Varying a minibinder against biotin carboxyl carrier protein

A surface that mixes acidic side chains with exposed hydrophobic ones poses a chemical problem: a binder must cover the greasy parts without stripping water from charges it cannot pair. Such a site lies across the strands and loops of our target, the biotin carboxyl carrier protein of acetyl-CoA carboxylase from Pseudomonadota. All structures and outcomes here are computed rather than measured, and real binding may differ.

Target sequence: MNRTLIDRLVGLLESSSLSEIEHIVDGTRIRLVKRSGVPATTLPREMPVTASEPKTATKPLTHIIRAGLTGVFYHAPSSDEPPFITLGDVVEEGQPLAIIEAMKMLNVLEADRGGKIVQIYLEDGASVEAGAPLFELQALEVSDV

Starting binder: GLQFTKAERRLRRKFKRMHKRFLRLRAQGKLKGLKRFQRAYYQMPKNYVQMLSEVKARAAANQ

Structure prediction before any mutation:
């Protein structure tokens, strides 16, 4: 019986900006509290314990961009142009980082995520094998935008 | 060296200008708010290297 009423109150609470609803029916007090970002039941383990960090956490998050093919690595689009990036540059997903020449074909290496370039593993003109590390990105603080 | 058509030489010049402009604006910290330019620039190296790959393939086919 009261399930339908409770369902309606829960729906109202979820669709509104209210953080708390209290309702009294037949001298019975029913209190519903909505809190964004806080589950009502599992508090010493809010996110940090269960889903937060499969890896031990104190290290900066980094990601290594690897070569997708074997070839020759170039920092710049041609020998007389400046490099695409240098150490310490912040890049975003889709931004060109380097060129890999394989046989007679040139391929643009792009960042697969945003981040700060903290390591460049190869020098201009170096040979690279598929799977070899090229750049290491340090993740920036995650946010919208 | 390699033989470029007139259209290919124009693409090369356009790419070189956009590349230098992108790097200058990044060094000045002026890329924020220029997302349309950034996205257009991200395509230019791809267009350029695709053109270079075609030029190299033409040269190799003459061997």
């Amino acid at each position: 019986m009261n399930r339908t009423l409770i369902d309606r109150l829960v729906g109202l609470l979820e669709s509104s900006s209210l953080s708390e609803i209290e309702h009294i029916v037949d001298g019975t007090r029913i209190r519903l509290v909505k809190r964004s970002g806080v589950p009502a039941t599992t508090l010493p383990r809010e996110m940090p314990v269960t889903a937060s960090e499969p890896k031990t956490a104190t290290k900066p998050l980094t990601h290594i961009i690897r070569a997708g093919l074997t070839g020759v690595f170039y920092h710049a689009p041609s020998s007389d142009e400046p490099p695409f990036i240098t150490l310490g540059d912040v890049v975003e997903e889709g931004q060109p980082l380097a060129i890999i020449e394989a046989m007679k074909m040139l391929n643009v290496l792009e960042a697969d995520r945003g981040g700060k370039i903290v390591q460049i593993y190869l020098e201009d003109g170096a040979s690279v094998e598929a799977g070899a590390p090229l750049f290491e990105l340090q993740a920036l603080e995650v946010s919208d935008v | 060296g390699l033989q470029f058509t007139k259209a290919e030489r124009r693409l090369r010049r356009k790419f070189k200008r956009m590349h230098k402009r992108f790097l200058r604006l990044r060094a000045q910290g002026k890329l924020k708010g220029l997302k349309r330019f950034q996205r257009a620039y991200y395509q230019m190296p791809k267009n350029y290297v695709q053109m270079l790959s075609e030029v190299k393939a033409r040269a190799a086919a003459n061997q």

The 63-residue binder meets the target with two helices. The first lies along the target loop from P77 to F84 and reaches D89. The second covers target P96, I99, L106 and V108, with lysines pairing with nearby glutamates. Each design is compared with the reference, the best design so far, beginning with this one.

Design 1 makes K20R and R26K, which are predicted to stabilize the complex. On the first helix, binder K20 only grazes target E81, and R20 finds no lasting partner. Binder K26 keeps the salt bridge to target D89 and rests against it, but loses the arginine's hydrogen bond to the F84 backbone. These contacts do not clearly explain the gain. Both substitutions enter the reference.

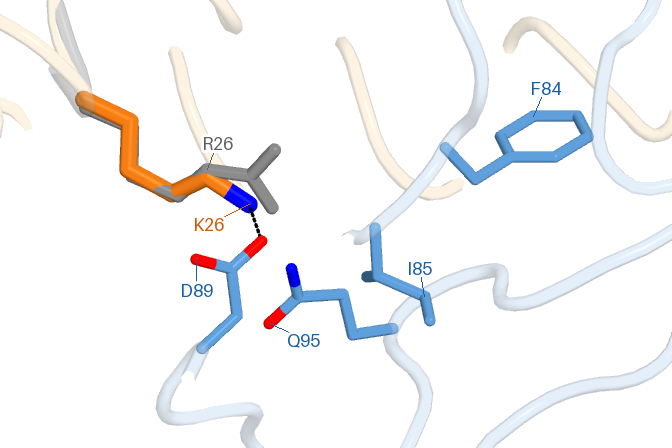
R26K beside target F84 and D89, with the old side chain gray, the new one orange and target residues blue. These views use one predicted model apiece and draw its polar contacts as dashes; the text goes by what most predictions agree on, which may be fewer bonds.

Design 2 combines K26I, L52F and S53T, which are expected to make the binder far less sticky. In the reference, K26 pairs with target D89, while L52 and S53 on the second helix engage target L106. The variant cannot be placed reliably on the target, so there are no new contacts to read, although isoleucine certainly cannot form a salt bridge.

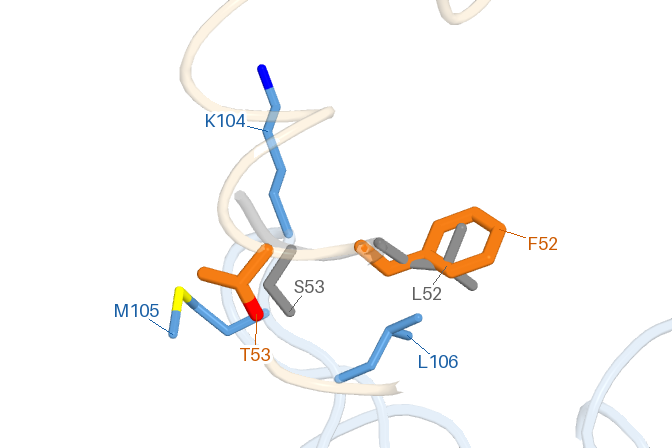
L52F and S53T near target M105 and L106, with the variant laid onto the earlier pose.

When design 3 introduces K26A and S53L, predicted binding declines sharply. Again no trustworthy bound arrangement emerges. Alanine has no charge to offer target D89, and a leucine side chain cannot hydrogen bond to the target L106 backbone, so either substitution could be responsible.

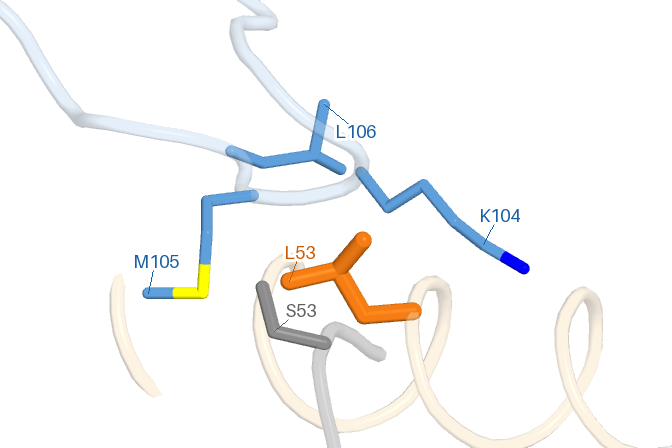
S53L near target K104, M105 and L106.

Design 4, bearing S53N and K56R, is predicted to stick far better than the reference. Binder N53 retains the hydrogen bond to the target L106 backbone and also nestles against M105 and L106. Binder R56 keeps the salt bridge to target E101, adding a hydrogen bond to the K104 backbone and contact with L106. The longer side chains plausibly fit this stretch more closely, and both are carried forward.

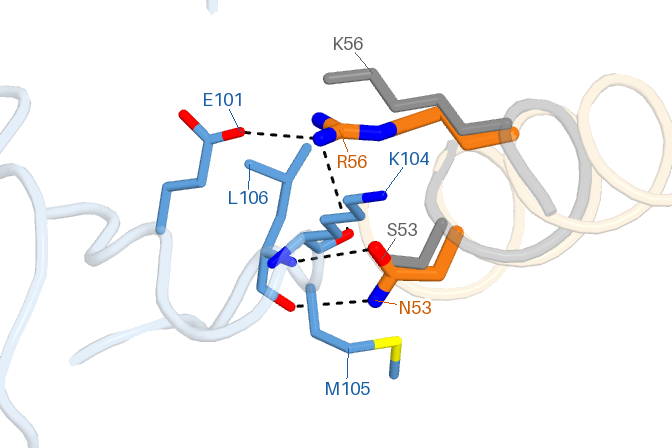
S53N and K56R with target E101, K104, M105 and L106.

Design 5, with K26R and N53S, underperforms the reference by a wide predicted margin. Binder R26 regains the bond to the target F84 backbone, but binder H19 loses its close fit against target P82. Binder S53 still touches target M105 and bonds to the L106 backbone, yet no longer nestles against L106. Lost packing may outweigh the added hydrogen bond.

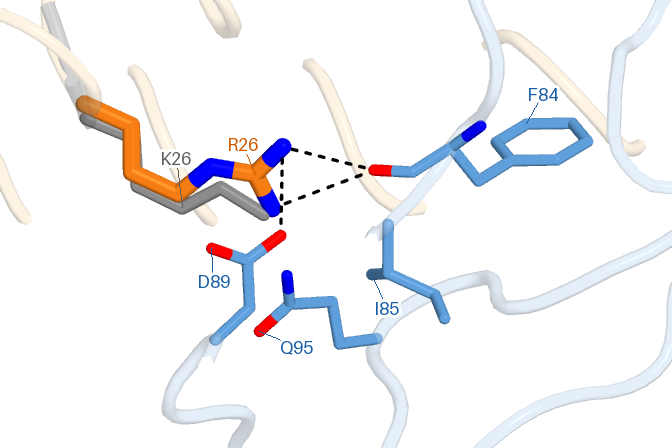
K26R beside target F84 and D89.

With K46R in design 6, computed binding stays about where it was. Both residues form a salt bridge from the second helix to target E110, while only lysine also leans on target V108. That extra contact appears dispensable, and the reference remains design 4.

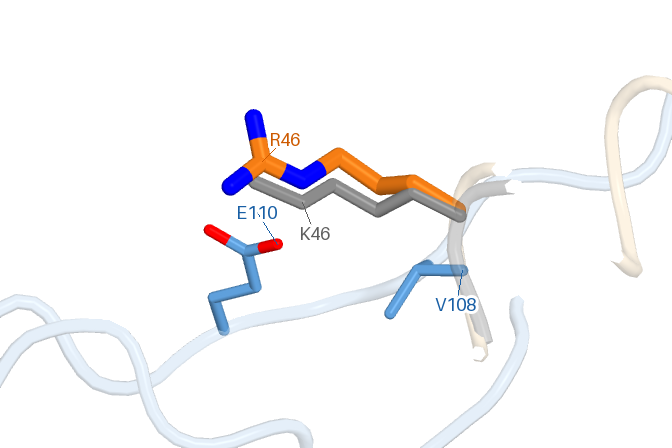
K46R beside target V108 and E110.

Design 7 pairs F15I with R56E, and the predicted outcome is a less stable complex. Binder I15 loses the contact that the phenylalanine ring makes with target P77. Binder E56 keeps none of the arginine's interactions and brings a negative charge near target E101, which probably repels it. Both losses may contribute.

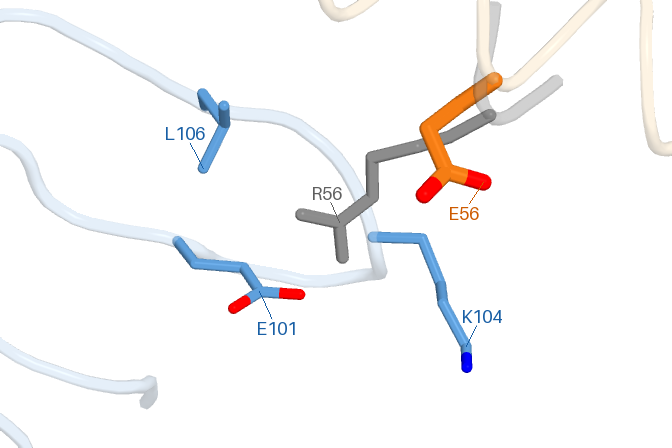
R56E with target E101, K104 and L106.

In design 8, Y42F and K46R leave the modelled binder about as sticky as before. Binder F42 gives up hydrogen bonds to target E92 and Q95, but its ring still lies across E92, G94, Q95 and P96. Binder R46 again pairs with target E110. Since K46R alone is neutral, the tyrosine hydroxyl seems to add little. Neither substitution is adopted here.

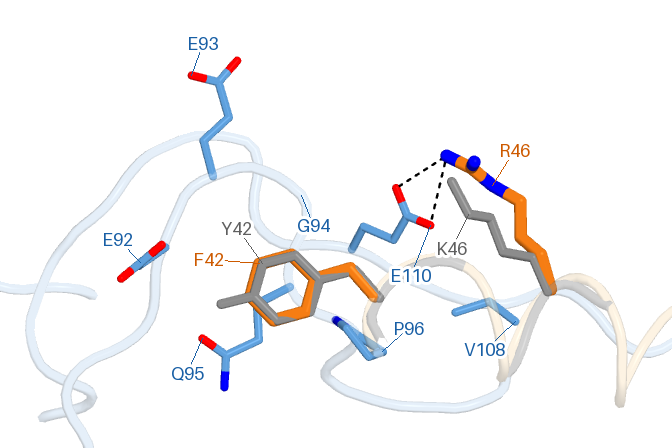
Y42F and K46R with target E92, Q95, P96 and E110.

When H19N and N53S are introduced in design 9, expected binding falls steeply. Binder H19 sits among target P77, E81, P82 and F84 and hydrogen bonds to the P82 backbone, whereas the smaller N19 merely brushes P82. Binder R20 loses contacts it has by now formed with target E81 and P82, although binder Y48 gains a hydrogen bond to E81. The histidine ring looks valuable, but S53 also loosens the fit against target L106, so the cost cannot be divided.

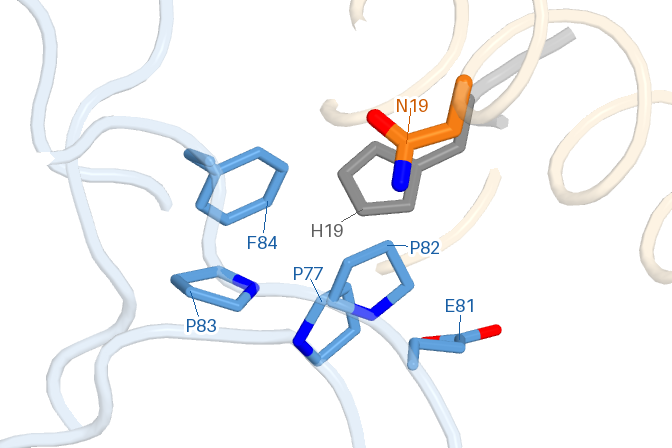
H19N among target P77, E81, P82 and F84.

Design 10 bears F15Y, K26Y and K46R and is predicted to stick far worse than the reference. With no dependable model of the complex, the fate of the contacts to target P77, D89 and E110 is unknown. As in designs 2 and 3, binder position 26 loses its positive charge, which makes that change a suspect without isolating it.

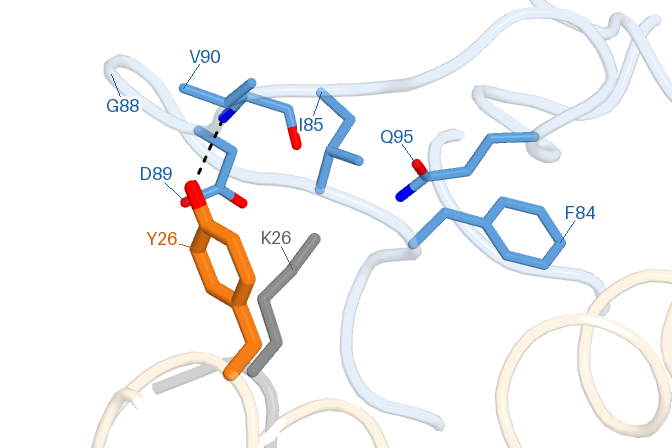
K26Y near target F84, I85 and D89.

Design 11, with Q38R, is predicted to outbind the reference. On the second helix, binder Q38 hardly reaches target E92, whereas the longer, positive R38 forms a salt bridge with it. Elsewhere, binder K26 gains a hydrogen bond to the target F84 backbone, and some packing around target P82 is lost. This lone substitution earns the credit, probably through the new charge pair, and joins the reference.

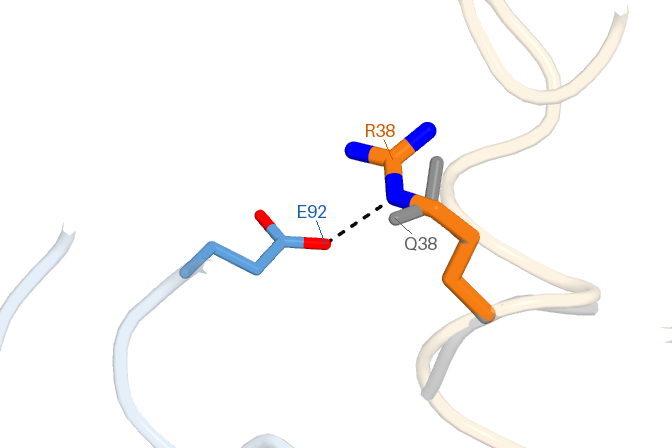
Q38R beside target E92, with the old binder laid onto the new pose.

With K26W and N47F in design 12, modelled binding gets worse. Binder W26 lies against target I85, D89 and V91 but forfeits the salt bridge to D89 and the bond to the F84 backbone. Binder position 47 has no persistent target contact before or after. A large ring seems a poor exchange for the lysine's polar bonds, though N47F could act indirectly.

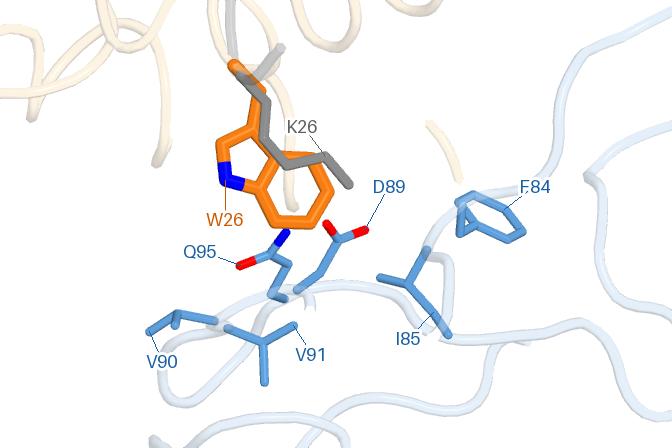
K26W with target F84, I85, D89 and V91.

Design 13 makes P45F and L52R, which are expected to destabilize the complex. Binder F45 adds target I99 to the proline's contacts with F84, P96 and V108, and binder R52 still touches target L106. However, binder Y42 slips from target G94, and binder K46 from target V108. The bulky ring may displace its neighbors, or the new charge may suit its hydrophobic partner poorly.

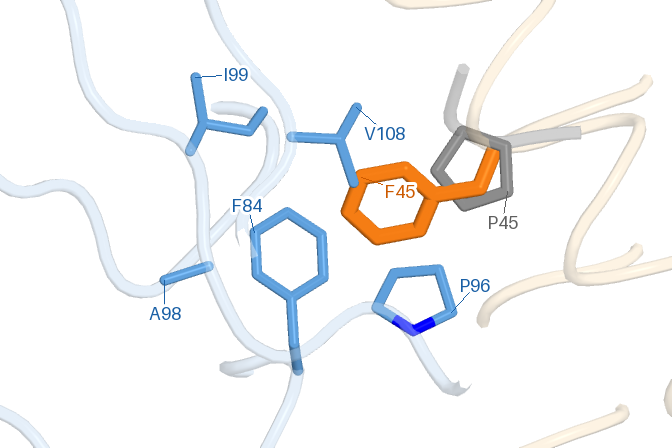
P45F among target F84, P96, I99 and V108.

In design 14, K16S, P45V and K46R render the binder stickier in the prediction. Binder S16 trades a salt bridge with target D80 for a hydrogen bond to E81, and binder R20 regains target P82. Binder V45 touches the same target F84, P96 and V108 as proline, but restores a backbone NH that may steady the helix. Binder R46, neutral alone earlier, keeps the pairing with target E110. No single cause is isolated, and all three are carried forward.

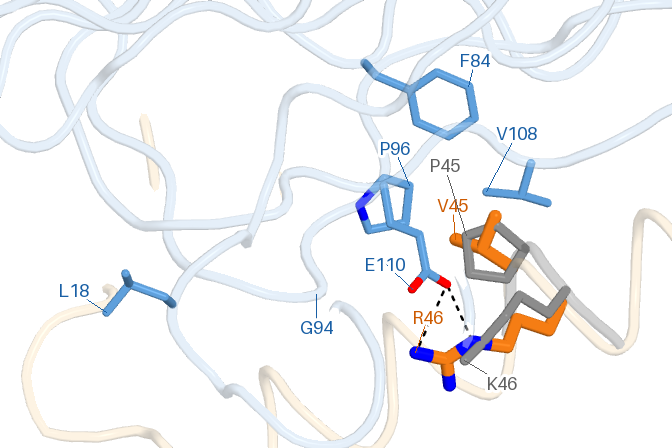
P45V and K46R with target F84, P96, V108 and E110.

When design 15 introduces R12D, R46K and R56M, predicted binding holds roughly steady. Binder D12 loses only a glancing contact with target D80, and binder K46 still pairs with target E110. Binder M56 lacks the arginine's polar bonds but lies along target K104 and L106, suggesting that a long neutral chain can serve here. The reference is unchanged.

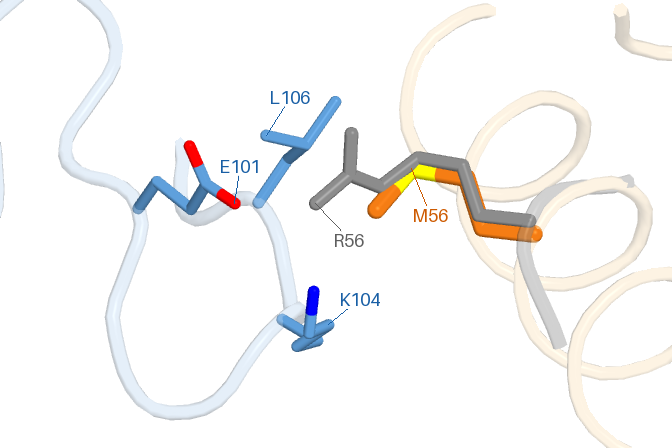
R56M with target E101, K104 and L106.

Design 16, bearing N53W and R56H, is expected to stick far worse than the reference. Binder W53 touches only target M105, losing both the fit against L106 and the bond to its backbone. The shorter binder H56 no longer engages target E101, K104 or L106. Together they appear to release this end of the second helix.

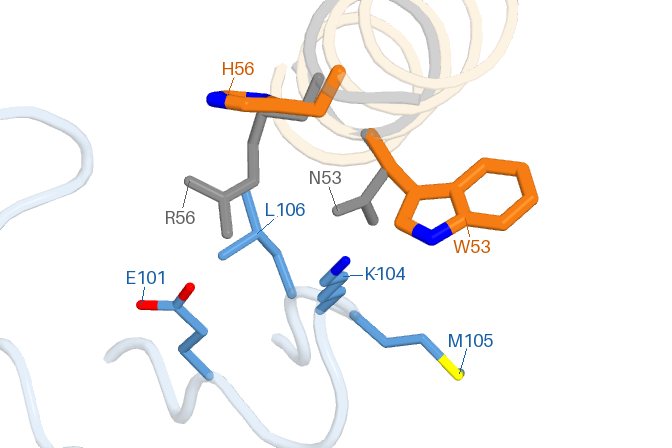
N53W and R56H with target E101, K104, M105 and L106.

Design 17, with V49W, greatly underperforms the reference in predicted binding. Binder V49 fits against target L106 and V108, and tryptophan additionally reaches P77, F84 and I99. Yet binder V45 loses target F84, and binder Y48 loses target P77. The large ring probably crowds out its neighbors, so touching more of the target need not mean fitting it better.

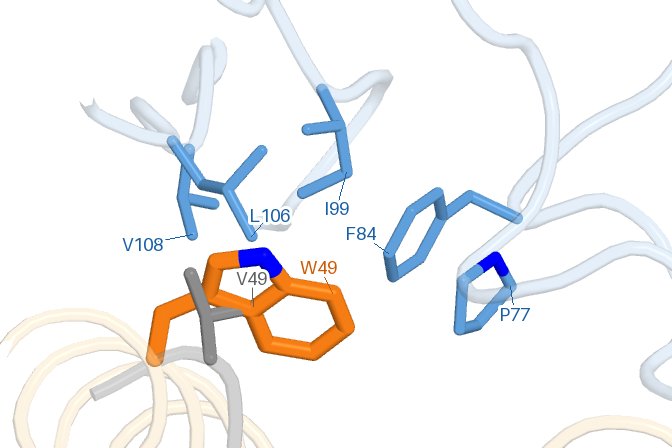
V49W among target P77, F84, I99, L106 and V108.

With R20Y, R39K and Y48F in design 18, computed binding stays about the same. Binder Y20 keeps target P82 but loses the salt bridge to E81 and the bond to the D80 backbone. Binder K39 still pairs with target E92, without the bond to the E93 backbone, and binder F48 touches target S78 as well as P77. The losses are either minor or offset, and the reference stands.

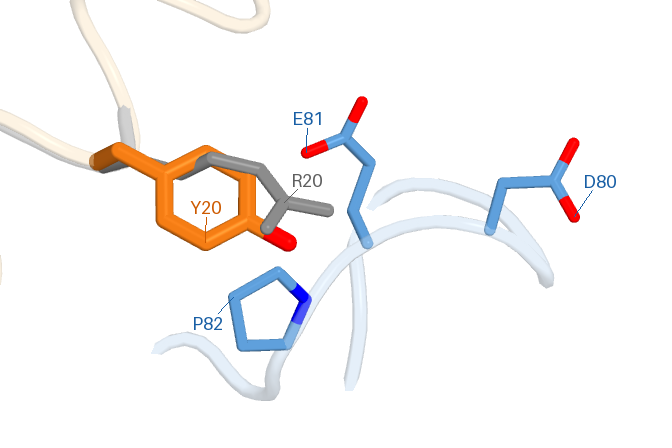
R20Y beside target D80, E81 and P82.

The best design overall is design 14, which carries K16S, K20R, R26K, Q38R, P45V, K46R, S53N and K56R. It is predicted to bind far better than the start, with a confidently modelled interface.

Final binder: GLQFTKAERRLRRKFSRMHRRFLRLKAQGKLKGLKRFRRAYYQMVRNYVQMLNEVRARAAANQ

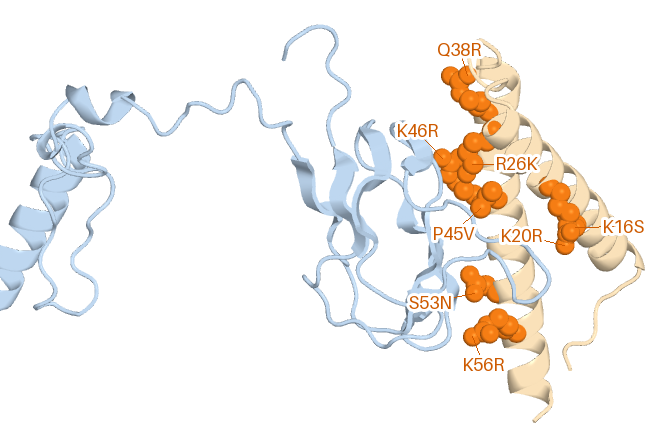
The final complex, with the target pale blue, the binder pale orange and side chains that differ from the start as orange spheres.

For this target, the predictions favor a compact hydrophobic center bordered by positive charges. Valines at binder positions 45 and 49 suit the patch formed by target F84, P96, L106 and V108, with L52 alongside and either tyrosine or phenylalanine at binder position 42. Around them, binder K26 pairs with target D89, R38 with target E92, and lysine or arginine at 46 with target E110. The evidence is most direct for R38.

Mostly on the evidence of combined substitutions, the predictions also favor the binder's F15 and H19 rings against the target's proline-rich loop, an asparagine at 53 that both fits against target L106 and bonds to its backbone, and a long side chain such as arginine or methionine at 56. They disfavor tryptophan at binder position 49 and, less certainly, bulky rings at 45 or 53, an uncharged residue at 26, and glutamate or histidine at 56.